Side-chain preferences of a minibinder for a Bacteroidota Lrp/AsnC regulator

A histidine lies on an exposed strand of the target, an Lrp/AsnC family transcriptional regulator from Bacteroidota, and is the only one in the binding site. A 71-residue minibinder pairs its fifth strand with this strand and rests its second helix against a neighbouring target helix. All structures and effects described here come from a structural model and remain plausible predictions, untested by experiment.

Target sequence: MTQLDATDIKILNVLQEEGRITNKALSEKLGLSTTPIFERMKRLEKDGVIAKYVALLNHKKIDRKLTVFVSISLKNHTRSYLEKFIEEMNQFKEVQEVYHIAGDFDYMLKIVTRDIETYQKFILANLSVNSNIAHVKSQFVLSRDKYTTAYKLDS

Starting binder sequence: GEKKTVDDNGIVTTDGLTISLNEDNNLIILKDGGDVEDIMELPDAVAKRYKKSGYKLSLLEIFKQIESFIQ

The predicted pose of the binder on its target:
Amino acid sequence: MTQLDATDIKILNVLQEEGRITNKALSEKLGLSTTPIFERMKRLEKDGVIAKYVALLNHKKIDRKLTVFVSISLKNHTRSYLEKFIEEMNQFKEVQEVYHIAGDFDYMLKIVTRDIETYQKFILANLSVNSNIAHVKSQFVLSRDKYTTAYKLDS
Amino acid sequence: GEKKTVDDNGIVTTDGLTISLNEDNNLIILKDGGDVEDIMELPDAVAKRYKKSGYKLSLLEIFKQIESFIQ
């Protein structure tokens, strides 16, 4: 199912940068009529190559100014305890990403809050009381010098 | 440093927290009665200011200094 030809790749590369592009504008960019473009886009969506369409927000304009990468070590690493931890982390709206990582820590979270005071309250209320967490290590993001969701595809 | 309520033994009230700075400029925060260490990596300049204060800056003051580095 996931065989992408050169035209599919061109469509995907444009869409990753211009999600609201019209079929007409995409047709002009690619030199194809709108019908084959529309049909390819529907197939890419049906096949799950395009997972969904979303707006990317400017986090500073929505008062989400702090990003923290949080490394967590657990006390008990049995499967049921790991699954419970993941389920709990997935419920927190402040937790945008959860990664199981190799090394001295077990998980890395991306946490986004308004400011550091809000972050510390979140940690104290939700992580410091967790019976299976041993350590929480916070690394504050001071600047985001590159951010992209695009996968640049080669044809 | 401790924010206080002082009992007969000179006991601490740091809002229920114990706070220290380690050799790697990590701020270590432990909630009284808990065993979860919250480790916060500080920018070097903030750690230096905290040491220069004699470890007397409050958490709020430390947070404000960290925030001044956020872009």
């Amino acid at each position: 199912m996931t065989q992408l030809d050169a035209t599919d790749i061109k469509i995907l590369n444009v869409l990753q940068e211009e999600g609201r592009i019209t079929n007409k504008a995409l047709s002009e960019k690619l030199g194809l009529s709108t019908t084959p473009i529309f049909e390819r886009m529907k197939r890419l969506e049906k096949d799950g190559v395009i997972a969904k369409y979303v707006a990317l927000l400017n986090h500073k304009k929505i008062d989400r100014k702090l990003t923290v990468f949080v490394s967590i070590s657990l006390k008990n690493h049995t499967r049921s305890y790991l699954e419970k931890f993941i389920e709990e982390m997935n419920q927190f709206k402040e937790v945008q990403e959860v990664y199981h990582i190799a090394g001295d820590f077990d998980y890395m979270l991306k946490i986004v809050t308004r400011d550091i005071e809000t972050y510390q309250k979140f940690i104290l209320a939700n992580l410091s009381v967790n019976s299976n967490i041993a350590h929480v290590k916070s690394q504050f993001v001071l600047s985001r010098d590159k951010y992209t969701t695009a996968y640049k595809l080669d044809s | 440093g401790e924010k206080k309520t002082v009992d007969d033994n000179g006991i601490v009230t740091t809002d229920g927290l114990t706070i220290s700075l380690n050799e790697d400029n990590n701020l270590i925060i432990l909630k009284d009665g808990g065993d979860v260490e919250d480790i916060m990596e500080l920018p070097d300049a903030v750690a230096k200011r905290y040491k220069k204060s004699g470890y007397k800056l409050s958490l709020l003051e430390i947070f404000k200094q960290i925030e001044s580095f956020i872009q």

(1) Under the substitution I to T at position 39, predicted binding is essentially unaffected. This fifth-strand residue loses its packing against target H135 but retains contact with K137 and its backbone hydrogen bonds to V136 and S138. The strand pairing apparently does not require isoleucine. The starting design stands.

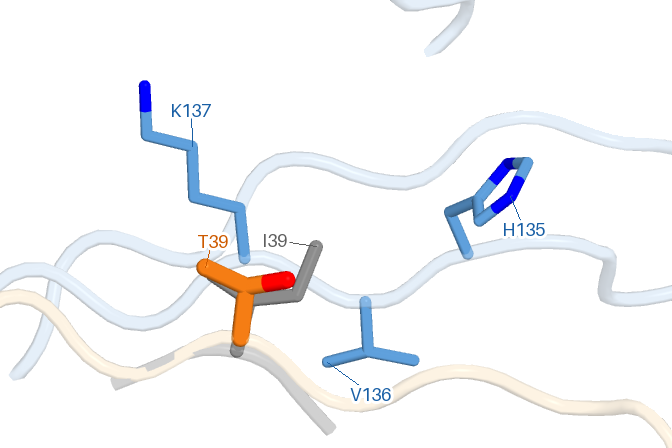
I to T at position 39, with the old side chain in gray, the new one in orange and target H135, V136 and K137 in blue. These views use one predicted model apiece and draw its polar contacts as dashes; the description keeps to bonds found in a majority of the models.

(2) Introducing F to R at position 63 lowers the binder's predicted affinity. From the second helix, phenylalanine lies against target I116, E117 and Q120. The arginine cannot be placed reliably, so a penalty for bringing charge beside I116 is only a conjecture. Phenylalanine stays.

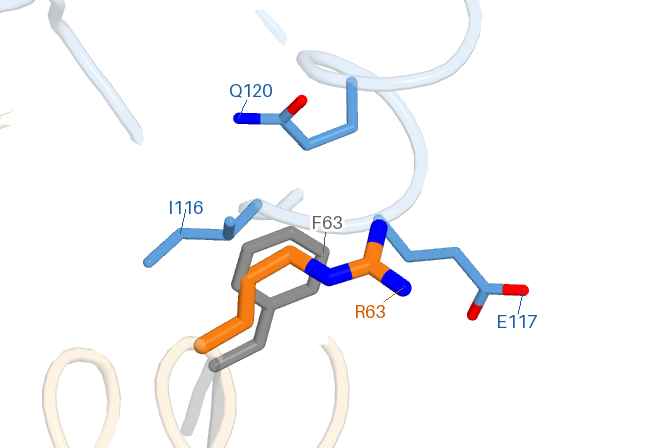
F to R at position 63, beside target I116, E117 and Q120.

(3) The expected effect of D to F at position 38 on affinity is strongly beneficial. Aspartate, on the fifth strand, only grazes target I123, V136 and S138, whereas phenylalanine settles against I123, L124, L127, S128 and V136. Binder E37 also gains a hydrogen bond to target H135. The improvement probably comes from covering a largely hydrophobic patch with an aromatic ring in place of a charged group that prefers water. This variant becomes the best design so far.

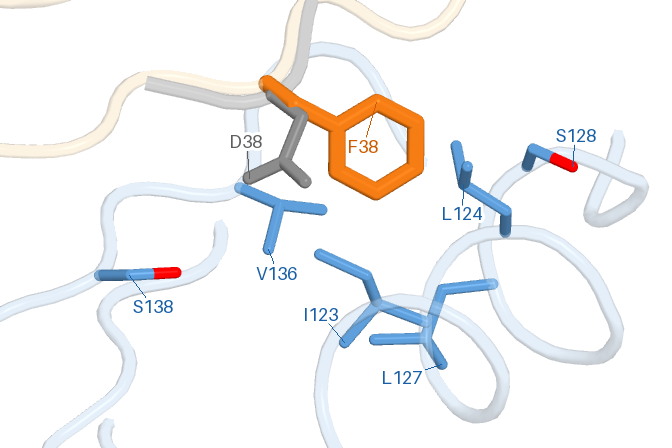
D to F at position 38, with target I123, L124, L127, S128, V136 and S138.

(4) With I to V at position 70, modelled binding is about the same. In the binder's terminal loop, isoleucine contacts target I116 and L142, while the shorter valine merely brushes K65, L66, V141 and L142. Close packing here seems to contribute little, and the substitution is not kept.

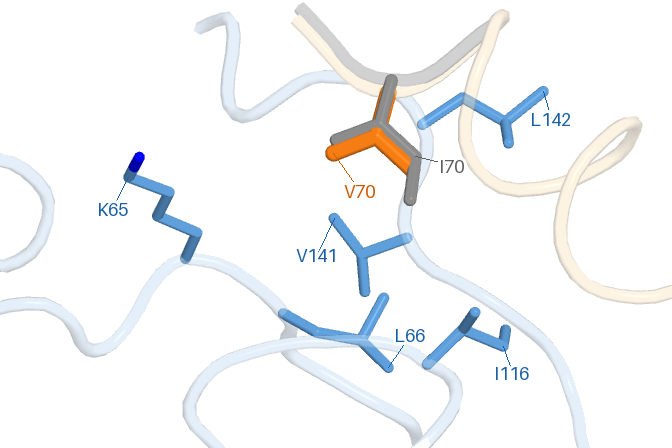
I to V at position 70, with target K65, L66, I116, V141 and L142.

(5) Introducing K to E at position 48 leaves predicted affinity much as it was. Neither side chain makes a lasting contact with the target from this position in the first helix, which probably explains why reversing the charge is tolerated. Lysine is retained.

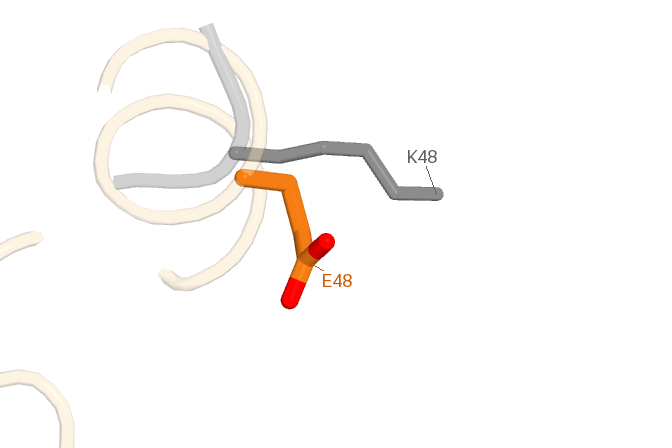
K to E at position 48, with no target residue near enough to be drawn.

(6) The effect of I to E at position 39 on computed affinity is beneficial. Glutamate preserves the backbone pairing and the packing against target H135 and K137, and adds a hydrogen bond to H135. Binder M40 also gains contact with target Y119. The new bond is a likely cause, perhaps helped by negative charge near the target's K137, although no salt bridge from position 39 appears. The substitution is carried forward.

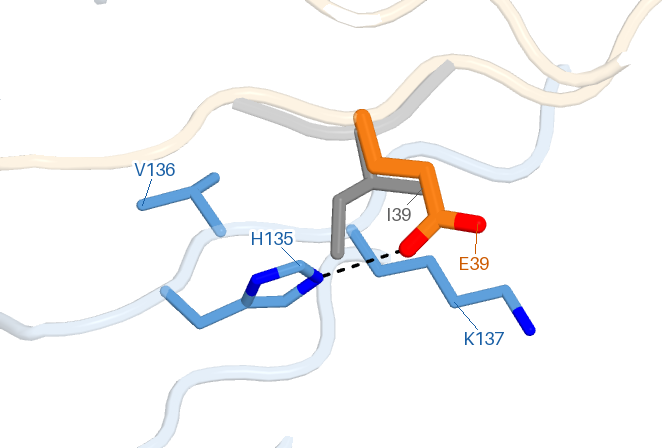
I to E at position 39, beside target H135, V136 and K137.

(7) Under G to S at position 34, binding is predicted to be better. Glycine in this loop has no stable target contact, but serine rests on target S128 and hydrogen-bonds to its backbone. Binder L17 now touches target L124, and binder K31 bonds to that residue's backbone. The small hydroxyl side chain may anchor the loop and so settle its neighbours. Serine joins F38 and E39 in the best design so far.

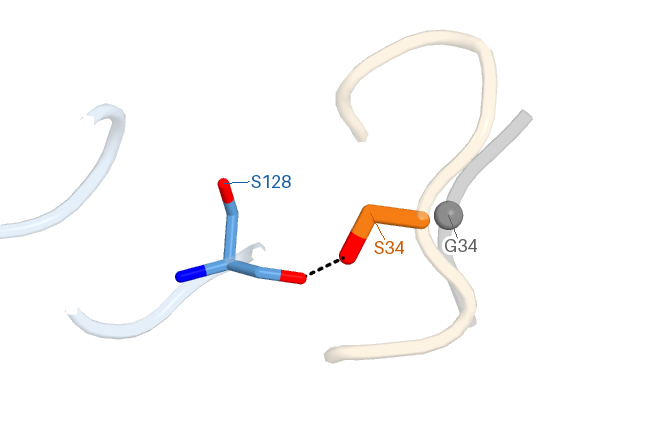
G to S at position 34, beside target S128.

(8) Introducing L to Y at position 60 roughly maintains the expected affinity. Both side chains only skim target E117 from the second helix, so the larger ring appears to find no useful new surface. Binder K31 loses its hydrogen bond to target L124 without evident cost. Leucine stays.

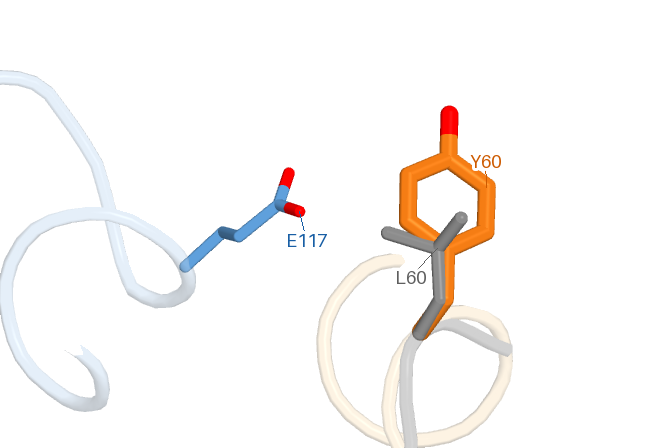
L to Y at position 60, beside target E117.

(9) For E to T at position 37, no appreciable effect on affinity is expected. Threonine gives up the hydrogen bond to target H135, yet still packs against it and maintains the strand pairing with A134 and V136. The side-chain bond from this position therefore seems dispensable. The substitution is not adopted.

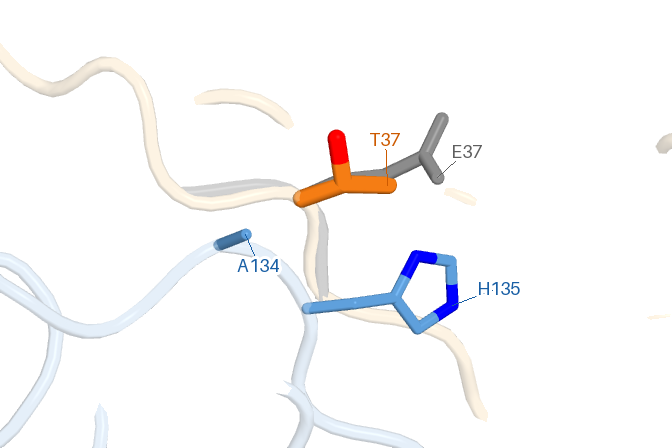
E to T at position 37, with target A134 and H135.

(10) Under V to L at position 36, predicted binding is far worse. Valine in this loop sits against target S128 and I133, and leucine additionally reaches A134 and H135. However, binder S34 loses its hydrogen bond to target S128, and binder K31 loses both its bond and its packing with target L124. The longer side chain plausibly displaces the loop, at a cost that its extra contacts do not repay. Valine is retained.

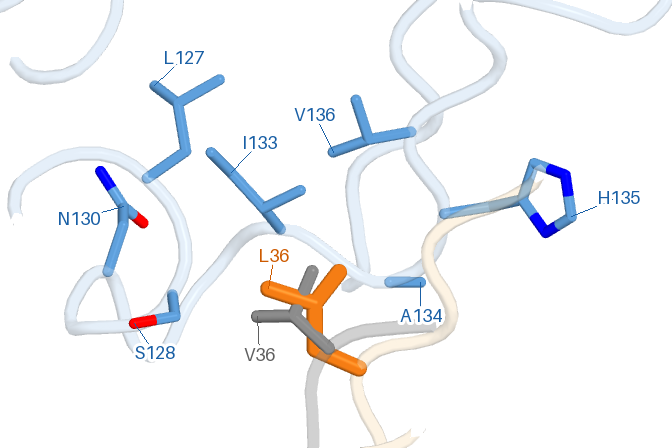
V to L at position 36, with nearby target residues including S128, I133, A134 and H135.

(11) The modelled effect of E to T at position 39 on affinity is detrimental. The backbone pairing survives, but the hydrogen bond to target H135 and the packing against H135 and K137 disappear. Binder M40 and E41 also lose packing with target Y119 and K137, respectively. Threonine earlier matched isoleucine, so its shortfall here points to a specific advantage of glutamate, which stays.

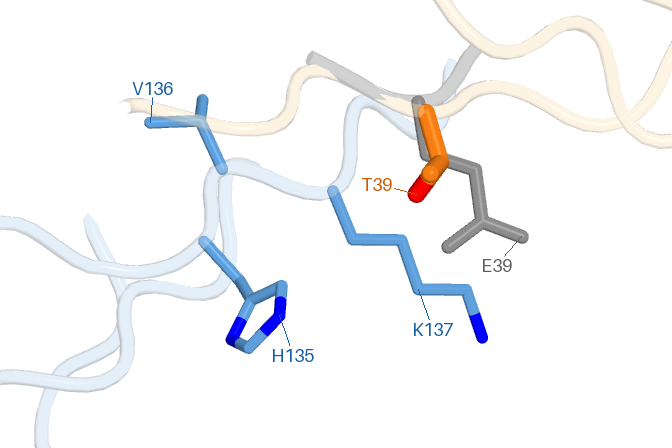
E to T at position 39, beside target H135, V136 and K137.

(12) Introducing K to G at position 31 reduces predicted affinity. Lysine reaches from the fourth strand to lie against target L124 and bond to its backbone, whereas glycine makes no persistent contact. Binder F63 also loses contact with target E117. Since the lysine's bond is lost harmlessly in variant 8, the cost may reflect the combined losses or glycine's tendency to destabilise a strand. Lysine is kept.

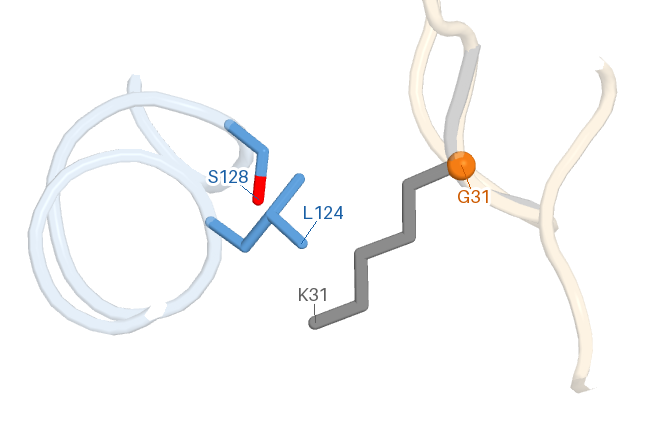
K to G at position 31, with target L124 and S128.

(13) The expected effect of S to E at position 34 on affinity is severely detrimental. Glutamate still touches target S128 but no longer bonds to its backbone. Binder L17 and K31 lose their packing against target L124, and binder M40 shifts from target Y119 to I123. A carboxylate is larger than a hydroxyl and cannot donate a hydrogen bond, so it probably unseats the loop. Serine remains.

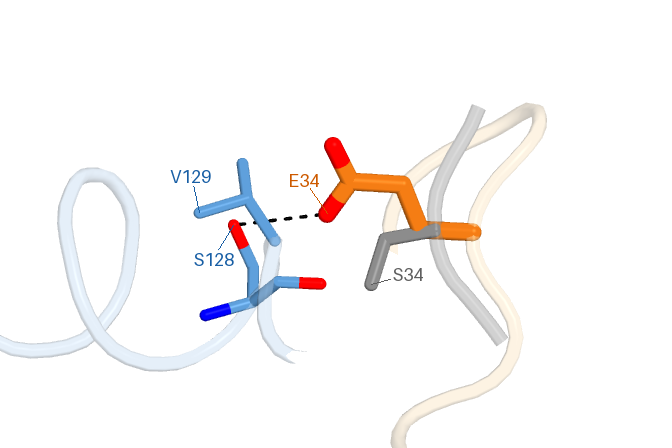
S to E at position 34, with target S128 and V129.

(14) Under F to V at position 63, computed binding is little changed. Valine keeps the contact with target I116 and relinquishes E117 and Q120, which are picked up by binder L60 and L59, respectively. Together with the arginine result, this suggests that hydrophobic character matters more here than an aromatic ring. The best design so far retains phenylalanine.

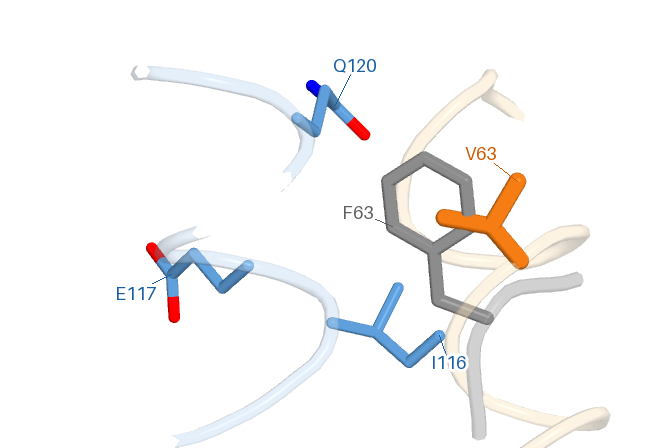
F to V at position 63, beside target I116, E117 and Q120.

(15) Introducing I to Y at position 66 lowers modelled affinity. Either residue contacts target I116 and F140 from the second helix. With tyrosine, however, binder F69 and I70 leave target L142, with I70 meeting target I116 instead, and binder M40 loses target Y119. The bulkier ring may push the end of the helix out of position. Isoleucine stays.

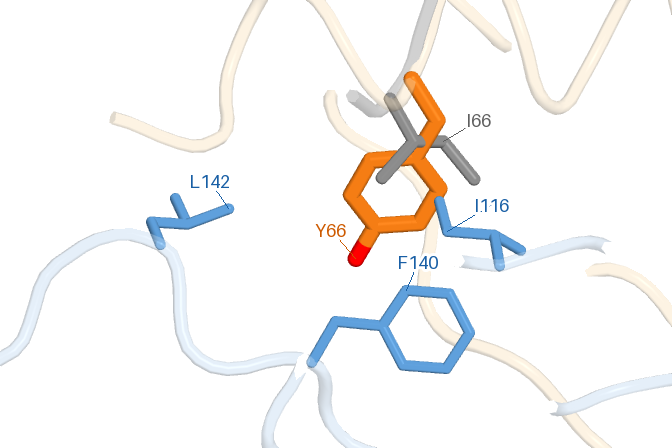
I to Y at position 66, with target I116, F140 and L142.

(16) For E to A at position 39, the predicted effect on affinity is unfavorable. Alanine keeps the backbone pairing and touches target K137, but neither packs against nor bonds to H135. The hydrogen bonds from binder E37 to target H135 and from binder K31 to target L124 also disappear. A methyl group seems too short to engage the histidine, and glutamate is retained.

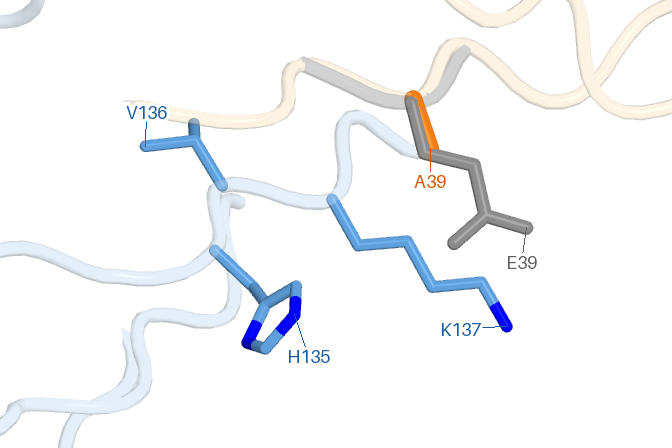
E to A at position 39, beside target H135, V136 and K137.

(17) Under E to K at position 39, binding is expected to be worse. Lysine retains only the backbone bonds to target V136 and S138, losing the contacts with H135 and K137. As with threonine, binder K31, M40 and E41 also lose packing. Repulsion from target K137 may contribute, but neutral replacements also fall short, so the lost interaction with H135 is the simpler explanation. Glutamate stays.

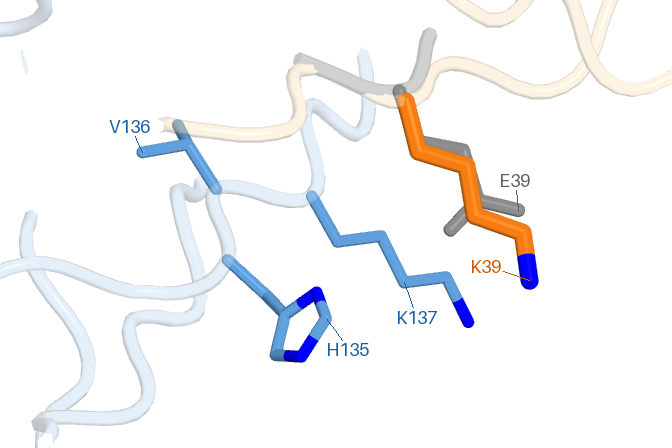
E to K at position 39, beside target H135, V136 and K137.

The best design overall is variant 7, which combines G to S at position 34, D to F at position 38 and I to E at position 39. It is predicted to bind far better than the starting design, and its interface is modelled with confidence.

Final binder sequence: GEKKTVDDNGIVTTDGLTISLNEDNNLIILKDGSDVEFEMELPDAVAKRYKKSGYKLSLLEIFKQIESFIQ

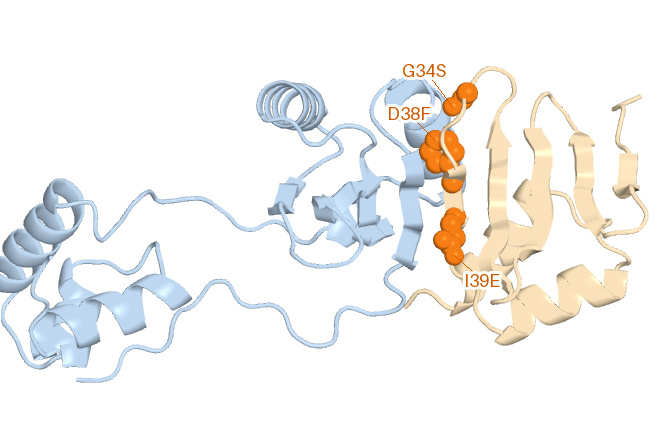
The whole final complex, with the target in pale blue, the binder in pale orange and the side chains that differ from the start as orange spheres.

The predictions favor a binder that pairs its backbone at positions 37, 39 and 41 with target A134, V136 and S138. Along this stretch, they prefer phenylalanine at 38 to cover the hydrophobic patch around target I123, L124 and L127, and glutamate at 39 to engage target H135 beside K137. Just before the strand, they favor a small hydrogen-bonding serine at 34, a compact valine at 36 and a lysine at 31 that reaches target L124. On the second helix, hydrophobic side chains suit the surface around target I116 and F140, with phenylalanine or valine at 63 and isoleucine at 66.

Binder positions 37, 48, 60 and 70 tolerate the substitutions tried. The predictions argue most strongly against aspartate at 38, glutamate at 34 and leucine at 36, and also against glycine at 31, arginine at 63, tyrosine at 66 and any tested replacement of glutamate at 39.